Student: The binder covers a mostly helical surface of the DUF7768 domain-containing protein, where charged side chains lie among hydrophobic patches and flanking loops.

The target is: MKLCYIAGPYRAECALKTSRNVSRAEQMGKRLTLERPEWFPVIPHKNTELWDFDGGLRNVQPEYYLSGTLEVMRRCDAVLVLPDYRRSSGTLAEIAEAERLGIPVYYSVGSIPHGD

The starting minibinder, 65 residues long, is: MKLNLTLEQKRDAVYEVRKVIDPVIAKALADDDASKSGDAEEVYAAAMDDLDKVLDVLQEIYFDN

Predicted complex (target, then binder):
């Protein structure tokens, strides 16, 4: 089974828009599961979802989360990029790092090879 | 109008909002893929912009204390 990292914005100006970003990634991951079952979605947005509401974590720096999600991406077999990614500097950075490492980058579920 | 919610109540409110917006976002992503005629990205972006307007209102009422 191959791992597919879902790339897209996470942090936004408010908690509701952050959660909207998590939903975008989650819904794409569910589509991947249904349409390409040989690929398993890795959705970093879900890993730390709602941590903004844990007061004990309020002082954790954004760099911790960025470094952690990039490390997860490096261990995936491919990257699937959410629509309208061109307006997200964080997503563009993820794409650039994946390309630097030779990790395949896909922009639609339909373009992802059927697994063996 | 602003409500004075605790941090836990705000977290719970986010969950309730997700129940409504998850199917909306799922449909927008599915429609985007089906509209591969060259305007799919614009349709998806417009849907997300409309959603963000609703979220701005909810943010003002429930989260801005």
């Amino acid at each position: 089974m191959k791992l597919c990292y879902i790339a897209g914005p996470y942090r936004a100006e408010c908690a509701l828009k952050t959660s909207r970003n998590v939903s975008r990634a989650e819904q794409m991951g569910k589509r991947l599961t249904l349409e390409r079952p040989e690929w398993f979605p890795v959705i970093p947005h879900k890993n730390t979802e709602l941590w903004d509401f844990d007061g004990g974590l309020r002082n954790v720096q954004p760099e911790y989360y960025l470094s952690g999600t990039l490390e997860v991406m490096r261990r995936c077999d491919a990257v699937l990029v959410l629509p309208d990614y061109r307006r997200s500097s964080g997503t563009l950075a993820e794409i650039a790092e994946a390309e630097r490492l030779g990790i395949p980058v896909y922009y639609s579920v339909g373009s992802i090879p059927h697994g063996d | 109008m602003k409500l004075n919610l605790t941090l836990e109540q705000k977290r719970d409110a986010v969950y309730e909002v997700r129940k409504v917006i998850d199917p909306v976002i799922a449909k927008a992503l599915a429609d985007d893929d089906a509209s591969k005629s060259g305007d799919a990205e614009e349709v998806y972006a417009a849907a997300m912009d409309d959603l963000d307007k609703v979220l701005d209102v909810l943010q003002e009422i429930y989260f801005d204390n």

Tutor: Two binder helices meet that surface. All structures and binding effects here are computed rather than measured, and may be mistaken.

Student: In the binder's first helix, Ile25 rests against target Ser23, Arg24 and Gln27, while Asp32 grazes target Pro83. Does Ile25→Val + Asp32→Phe raise, lower or preserve binding?

Tutor: It raises predicted binding greatly, and this becomes the working design. Val25 keeps the same partners, and Phe32 settles against target Pro83. An aromatic face suits a proline ring, which may explain the gain, but neither swap is tested alone.

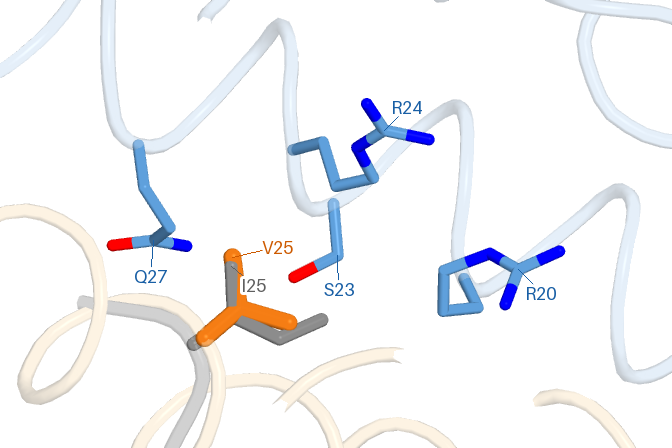
Ile25→Val beside target Ser23, Arg24 and Gln27, with the old side chain gray, the new one orange and target residues blue. Only one of the repeated predictions is pictured each time, with dashes for its possible hydrogen bonds; a bond that most other predictions lack is treated as absent in the text.

Student: Binder Ile21 touches target Arg20, and Gln59, in the second helix, touches target Cys14. What would you anticipate from Ile21→Val + Gln59→Met?

Tutor: A decline in predicted binding. Both positions keep their partners, though binder Leu29 loses target Arg31. The contacts don't reveal which swap is responsible.

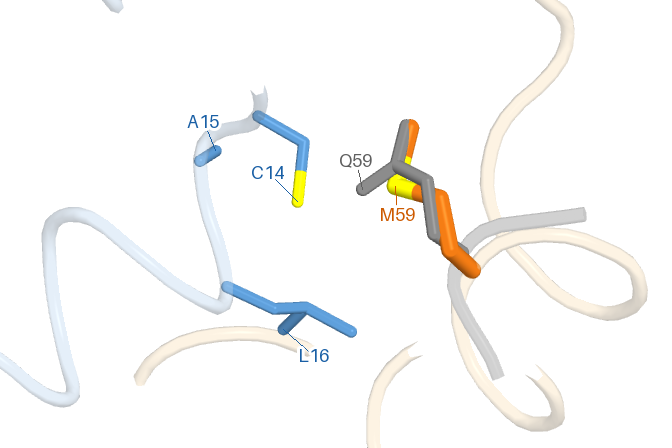
Gln59→Met with target Cys14, Ala15 and Leu16.

Student: Binder Tyr44 hydrogen-bonds to target Arg24 and lies against target Pro83 and Asp84. Is the binder improved by Tyr44→Phe?

Tutor: It appears not; modelled binding worsens. The ring still meets both loop residues, but the bond to Arg24 goes with the hydroxyl, which is the likely cost.

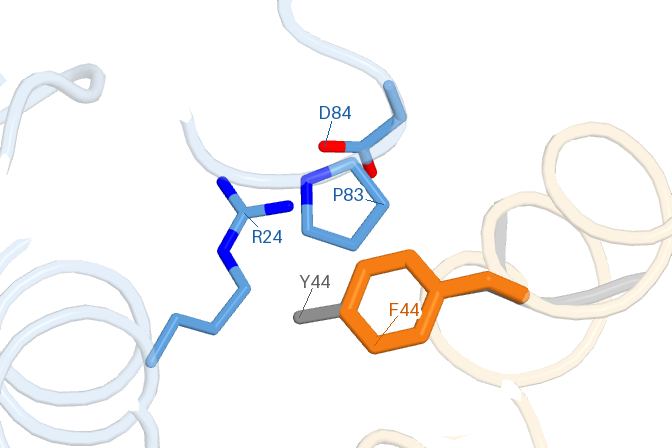
Tyr44→Phe with target Arg24, Pro83 and Asp84.

Student: Binder Arg18 forms salt bridges with target Glu26 and Glu49, and Leu29 nestles among target Gln27, Met28, Arg31 and Pro83. True or false: Arg18→Trp + Leu29→Phe binds about as well as the working design?

Tutor: False; it is predicted to bind far worse. No reliable placement emerges, so there are no new contacts to read. Removing the positive charge between two glutamates is a plausible cause, though Phe29 may contribute.

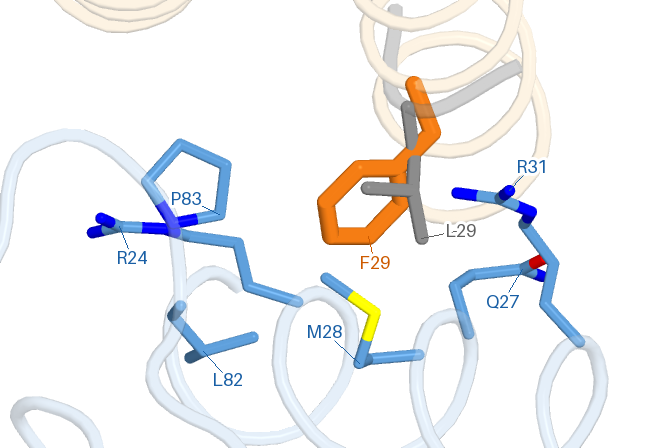
Leu29→Phe among target Gln27, Met28, Arg31 and Pro83.

Student: In the second helix, Glu41 pairs with target Arg86 and hydrogen-bonds to the backbone of target Asp84, while Asp49 brushes target Arg87. Could Glu41→Asn + Asp49→Gln cost some grip?

Tutor: Yes, the predicted grip loosens. Asn41 only skims target Pro83 and Asp84, and Gln49 has no lasting partner. Neutral amides probably serve this arginine-bearing stretch less well than acids.

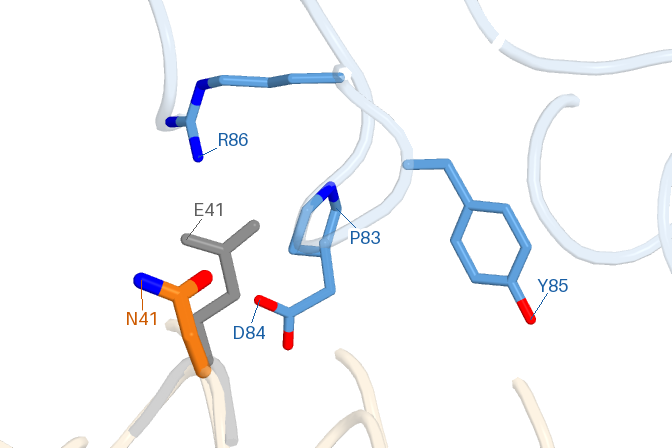
Glu41→Asn with target Pro83, Asp84 and Arg86.

Student: Val17, in the first helix, touches target Leu16. How does binding shift, if at all, with Val17→Ile?

Tutor: It doesn't shift appreciably in the prediction. Ile17 meets the same leucine, and its extra carbon seems to add little, so the working design stands.

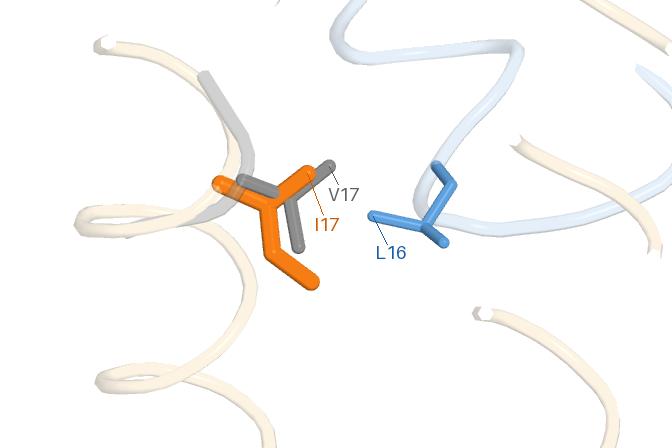
Val17→Ile beside target Leu16.

Student: Back to binder Leu29, among target Gln27, Met28, Arg31 and Pro83. Does Leu29→Tyr raise, lower or preserve binding?

Tutor: It preserves predicted binding and isn't carried forward. Tyr29 keeps those neighbours and hydrogen-bonds to the backbone of target Arg24, but binder Ala26 loses target Gln27. A ring evidently fits here, with gains and losses perhaps cancelling.

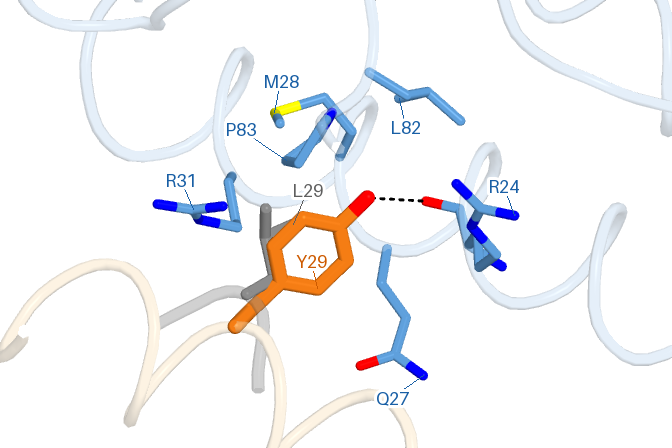
Leu29→Tyr among target Arg24, Gln27, Met28, Arg31 and Pro83.

Student: Binder Lys10 just reaches target Phe53. What would you expect from Lys10→Gln?

Tutor: Essentially no change in computed binding, so lysine stays. Gln10 leans more fully on Phe53, but that contact apparently matters little.

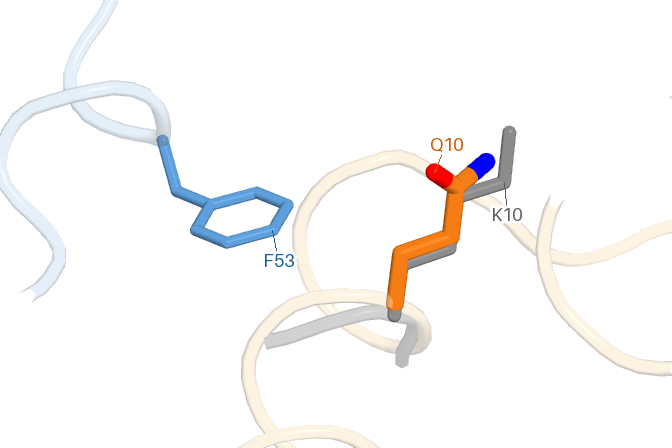
Lys10→Gln beside target Phe53.

Student: Binder Asp22 hydrogen-bonds to target Ser23 and Gln27, near the like charge of target Glu26. Is Asp22→Asn an improvement?

Tutor: It appears not; predicted binding is about the same, and aspartate stays. Asn22 keeps both bonds without the charge, suggesting that the repulsion costs little.

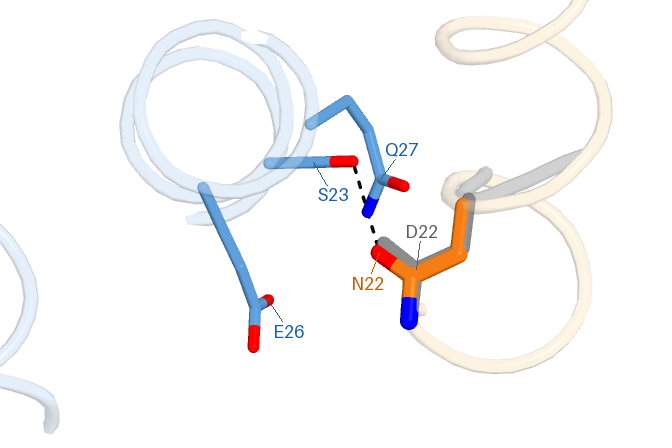
Asp22→Asn with target Ser23, Glu26 and Gln27.

Student: Met48, in the second helix, lies against target Arg24. Suppose I claim that Met48→Gln and the working design bind about equally. True or false?

Tutor: False; the variant is predicted to bind far worse. Gln48 adds a hydrogen bond to Arg24, yet contacts elsewhere with target Gln27, Arg31 and Pro83 drop away. Methionine probably suits the arginine's hydrocarbon stem, where one bond may not repay an amide for leaving water.

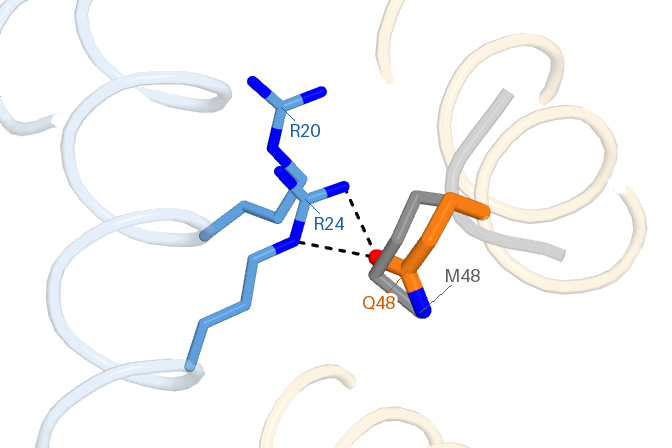
Met48→Gln with target Arg20 and Arg24.

Student: Binder Val14 touches target Leu16, Leu50 and Phe53, and Leu29 has its niche around target Met28. Could Val14→Ile + Leu29→Asp weaken the grip?

Tutor: Yes, the modelled grip loosens. Ile14 loses target Leu16, and Asp29 retains only target Met28. A short, charged side chain likely fills that niche poorly, though either swap could contribute.

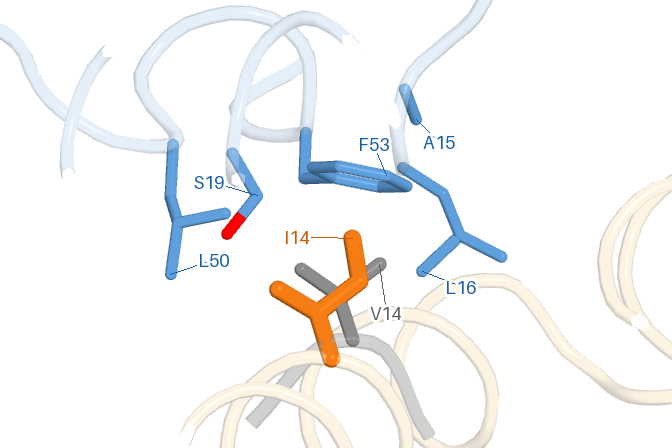
Val14→Ile with target Leu16, Leu50 and Phe53.

Student: Asp33, late in the first helix, forms a salt bridge with target Arg31. Which way, if any, does binding move with Asp33→Pro?

Tutor: It shifts downward in the prediction. Pro33 makes no sustained target contact. Losing the charge pair probably hurts, and proline may also disturb the helix.

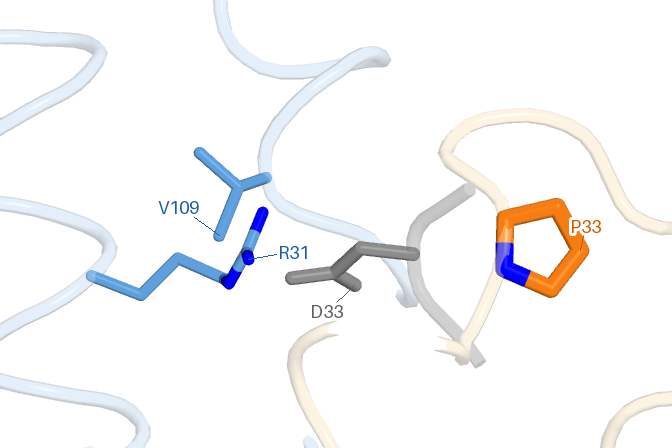
Asp33→Pro with target Arg31 and Val109.

Student: With binder Met48 against target Arg24 and Gln59 against target Cys14, does Met48→Trp + Gln59→Ile raise, lower or preserve binding?

Tutor: It lowers predicted binding sharply. Both keep their partners and Ile59 adds target Leu16, but the same contacts elsewhere vanish as with Met48→Gln. That hints that bulky tryptophan fits poorly, without clearing Ile59.

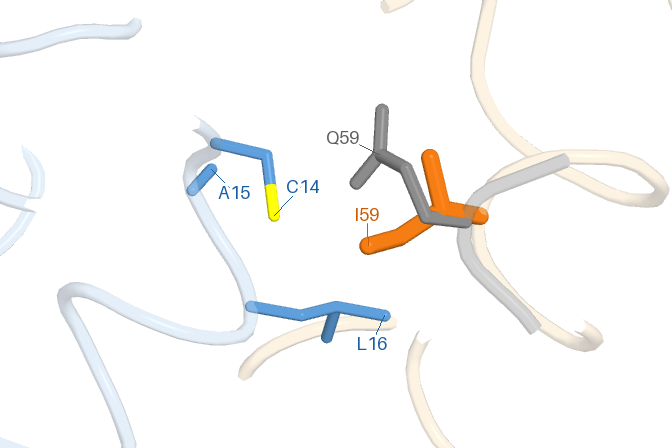
Gln59→Ile with target Cys14, Ala15 and Leu16.

Student: Binder Val17 meets target Leu16, and Asp33 pairs with target Arg31. What do you anticipate from Val17→Ile + Asp33→Glu?

Tutor: A predicted improvement, and both swaps enter the working design. Ile17 still meets Leu16. Glu33 touches Arg31 without the salt bridge, but reaches target Ser108 and hydrogen-bonds to the backbone of target Val109 and Gly110. Since Val17→Ile alone is neutral, glutamate's longer reach probably earns the gain.

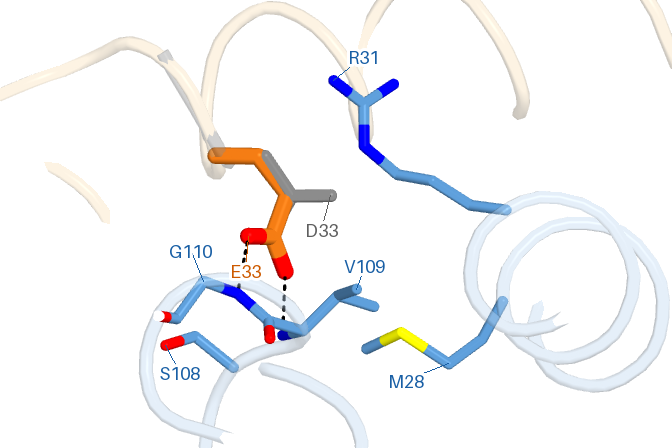
Asp33→Glu with target Arg31, Ser108, Val109 and Gly110.

Student: Binder Val25 sits against target Ser23, Arg24 and Gln27. Is the binder improved by Val25→Gln?

Tutor: It appears not; computed binding worsens greatly. Gln25 keeps only Arg24, while binder Val14 loses target Leu50 and binder Ile21 loses target Arg20. A longer, polar side chain may unseat the first helix.

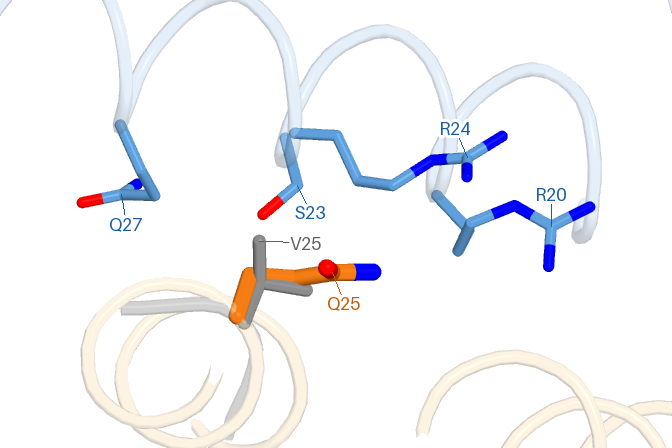
Val25→Gln with target Arg20, Ser23, Arg24 and Gln27.

Student: Binder Gln59 touches target Cys14. True or false: Gln59→Phe and the working design bind about equally?

Tutor: True, as predicted, so glutamine stays. Phe59 still meets only Cys14, so the ring seems to find nothing more to hold.

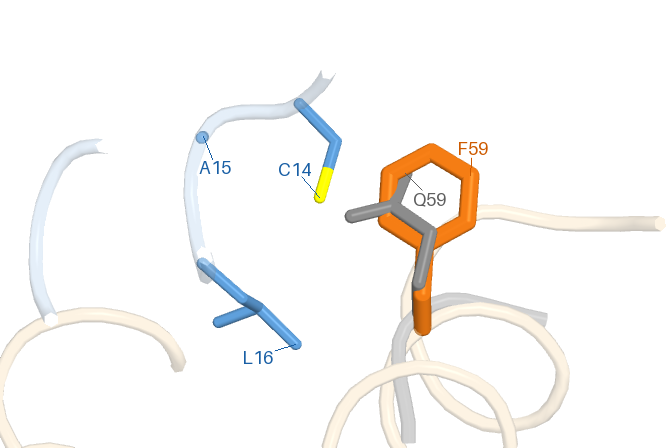
Gln59→Phe with target Cys14, Ala15 and Leu16.

Student: Asp52, within the second helix, touches target Lys17 and forms a salt bridge with target Arg20. Could Asp52→Pro cost some grip?

Tutor: Yes, the predicted grip loosens drastically, and the binder's position becomes uncertain. Proline removes the charge and cannot donate a backbone hydrogen bond, so both the bridge and the helix probably suffer.

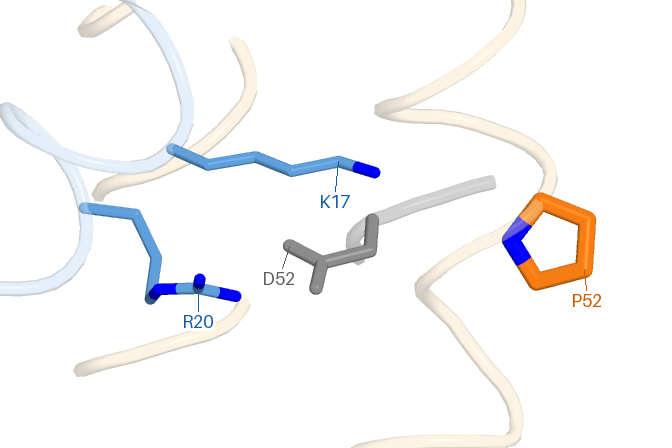
Asp52→Pro laid onto the earlier design's pose, with target Lys17 and Arg20.

Student: Phe63, near the end of the second helix, rests on target Leu16 and Phe53. Can you tell me how binding shifts, if at all, with Phe63→Ile?

Tutor: It shifts upward in the prediction, and the swap is kept. Ile63 only grazes target Ala15 and Leu16, so its own contacts don't explain the gain. Binder Gln59 now hydrogen-bonds to the backbone of target Leu16, and binder Met48 reaches target Arg20. Perhaps the smaller side chain lets the helix settle.

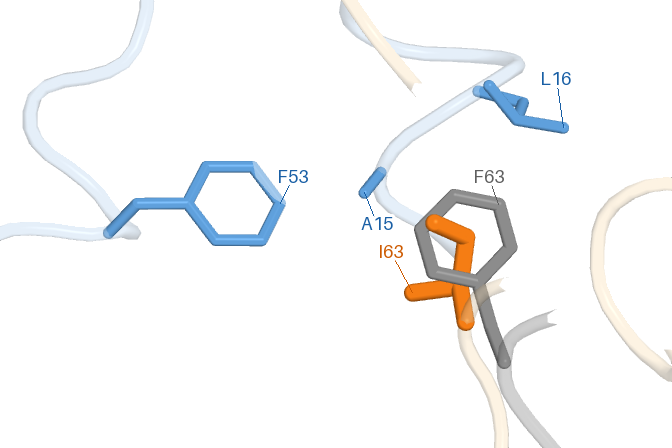
Phe63→Ile with target Ala15, Leu16 and Phe53.

Student: Which design is best overall?

Tutor: The one carrying Val17→Ile + Ile25→Val + Asp32→Phe + Asp33→Glu + Phe63→Ile, which is predicted to bind far better than the start.

Its sequence is: MKLNLTLEQKRDAVYEIRKVIDPVVAKALADFEASKSGDAEEVYAAAMDDLDKVLDVLQEIYIDN

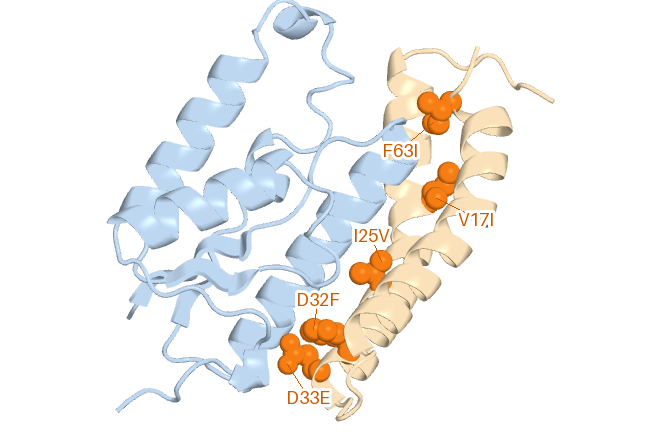
The whole final complex, with the target pale blue, the binder pale orange and side chains that differ from the start as orange spheres.

Student: So what does this target want from a binder?

Tutor: The predictions favor nonpolar side chains along the target helix that carries Arg24: compact Val25, flexible Met48, and leucine or tyrosine at 29. Binder Val14 and Ile17 cover target Leu16, while binder Phe32 and Tyr44 cover target Pro83, with the tyrosine's hydroxyl bonding to target Arg24.

Around these, they favor complementary charges: binder Arg18 facing target Glu26 and Glu49, Glu41 facing target Arg86, and Asp52 facing target Arg20, although no swap tests those charges cleanly. Binder position 33 does best with an acid long enough to reach the target backbone, and 63 with isoleucine over phenylalanine. Positions 10, 17, 22 and 59 tolerate some change.

They disfavor glutamine at binder positions 25 and 48, proline at 33 and 52, and removing the hydroxyl of Tyr44. Tryptophan at 18 or 48 and aspartate at 29 also look worth avoiding, though that evidence comes only from paired swaps.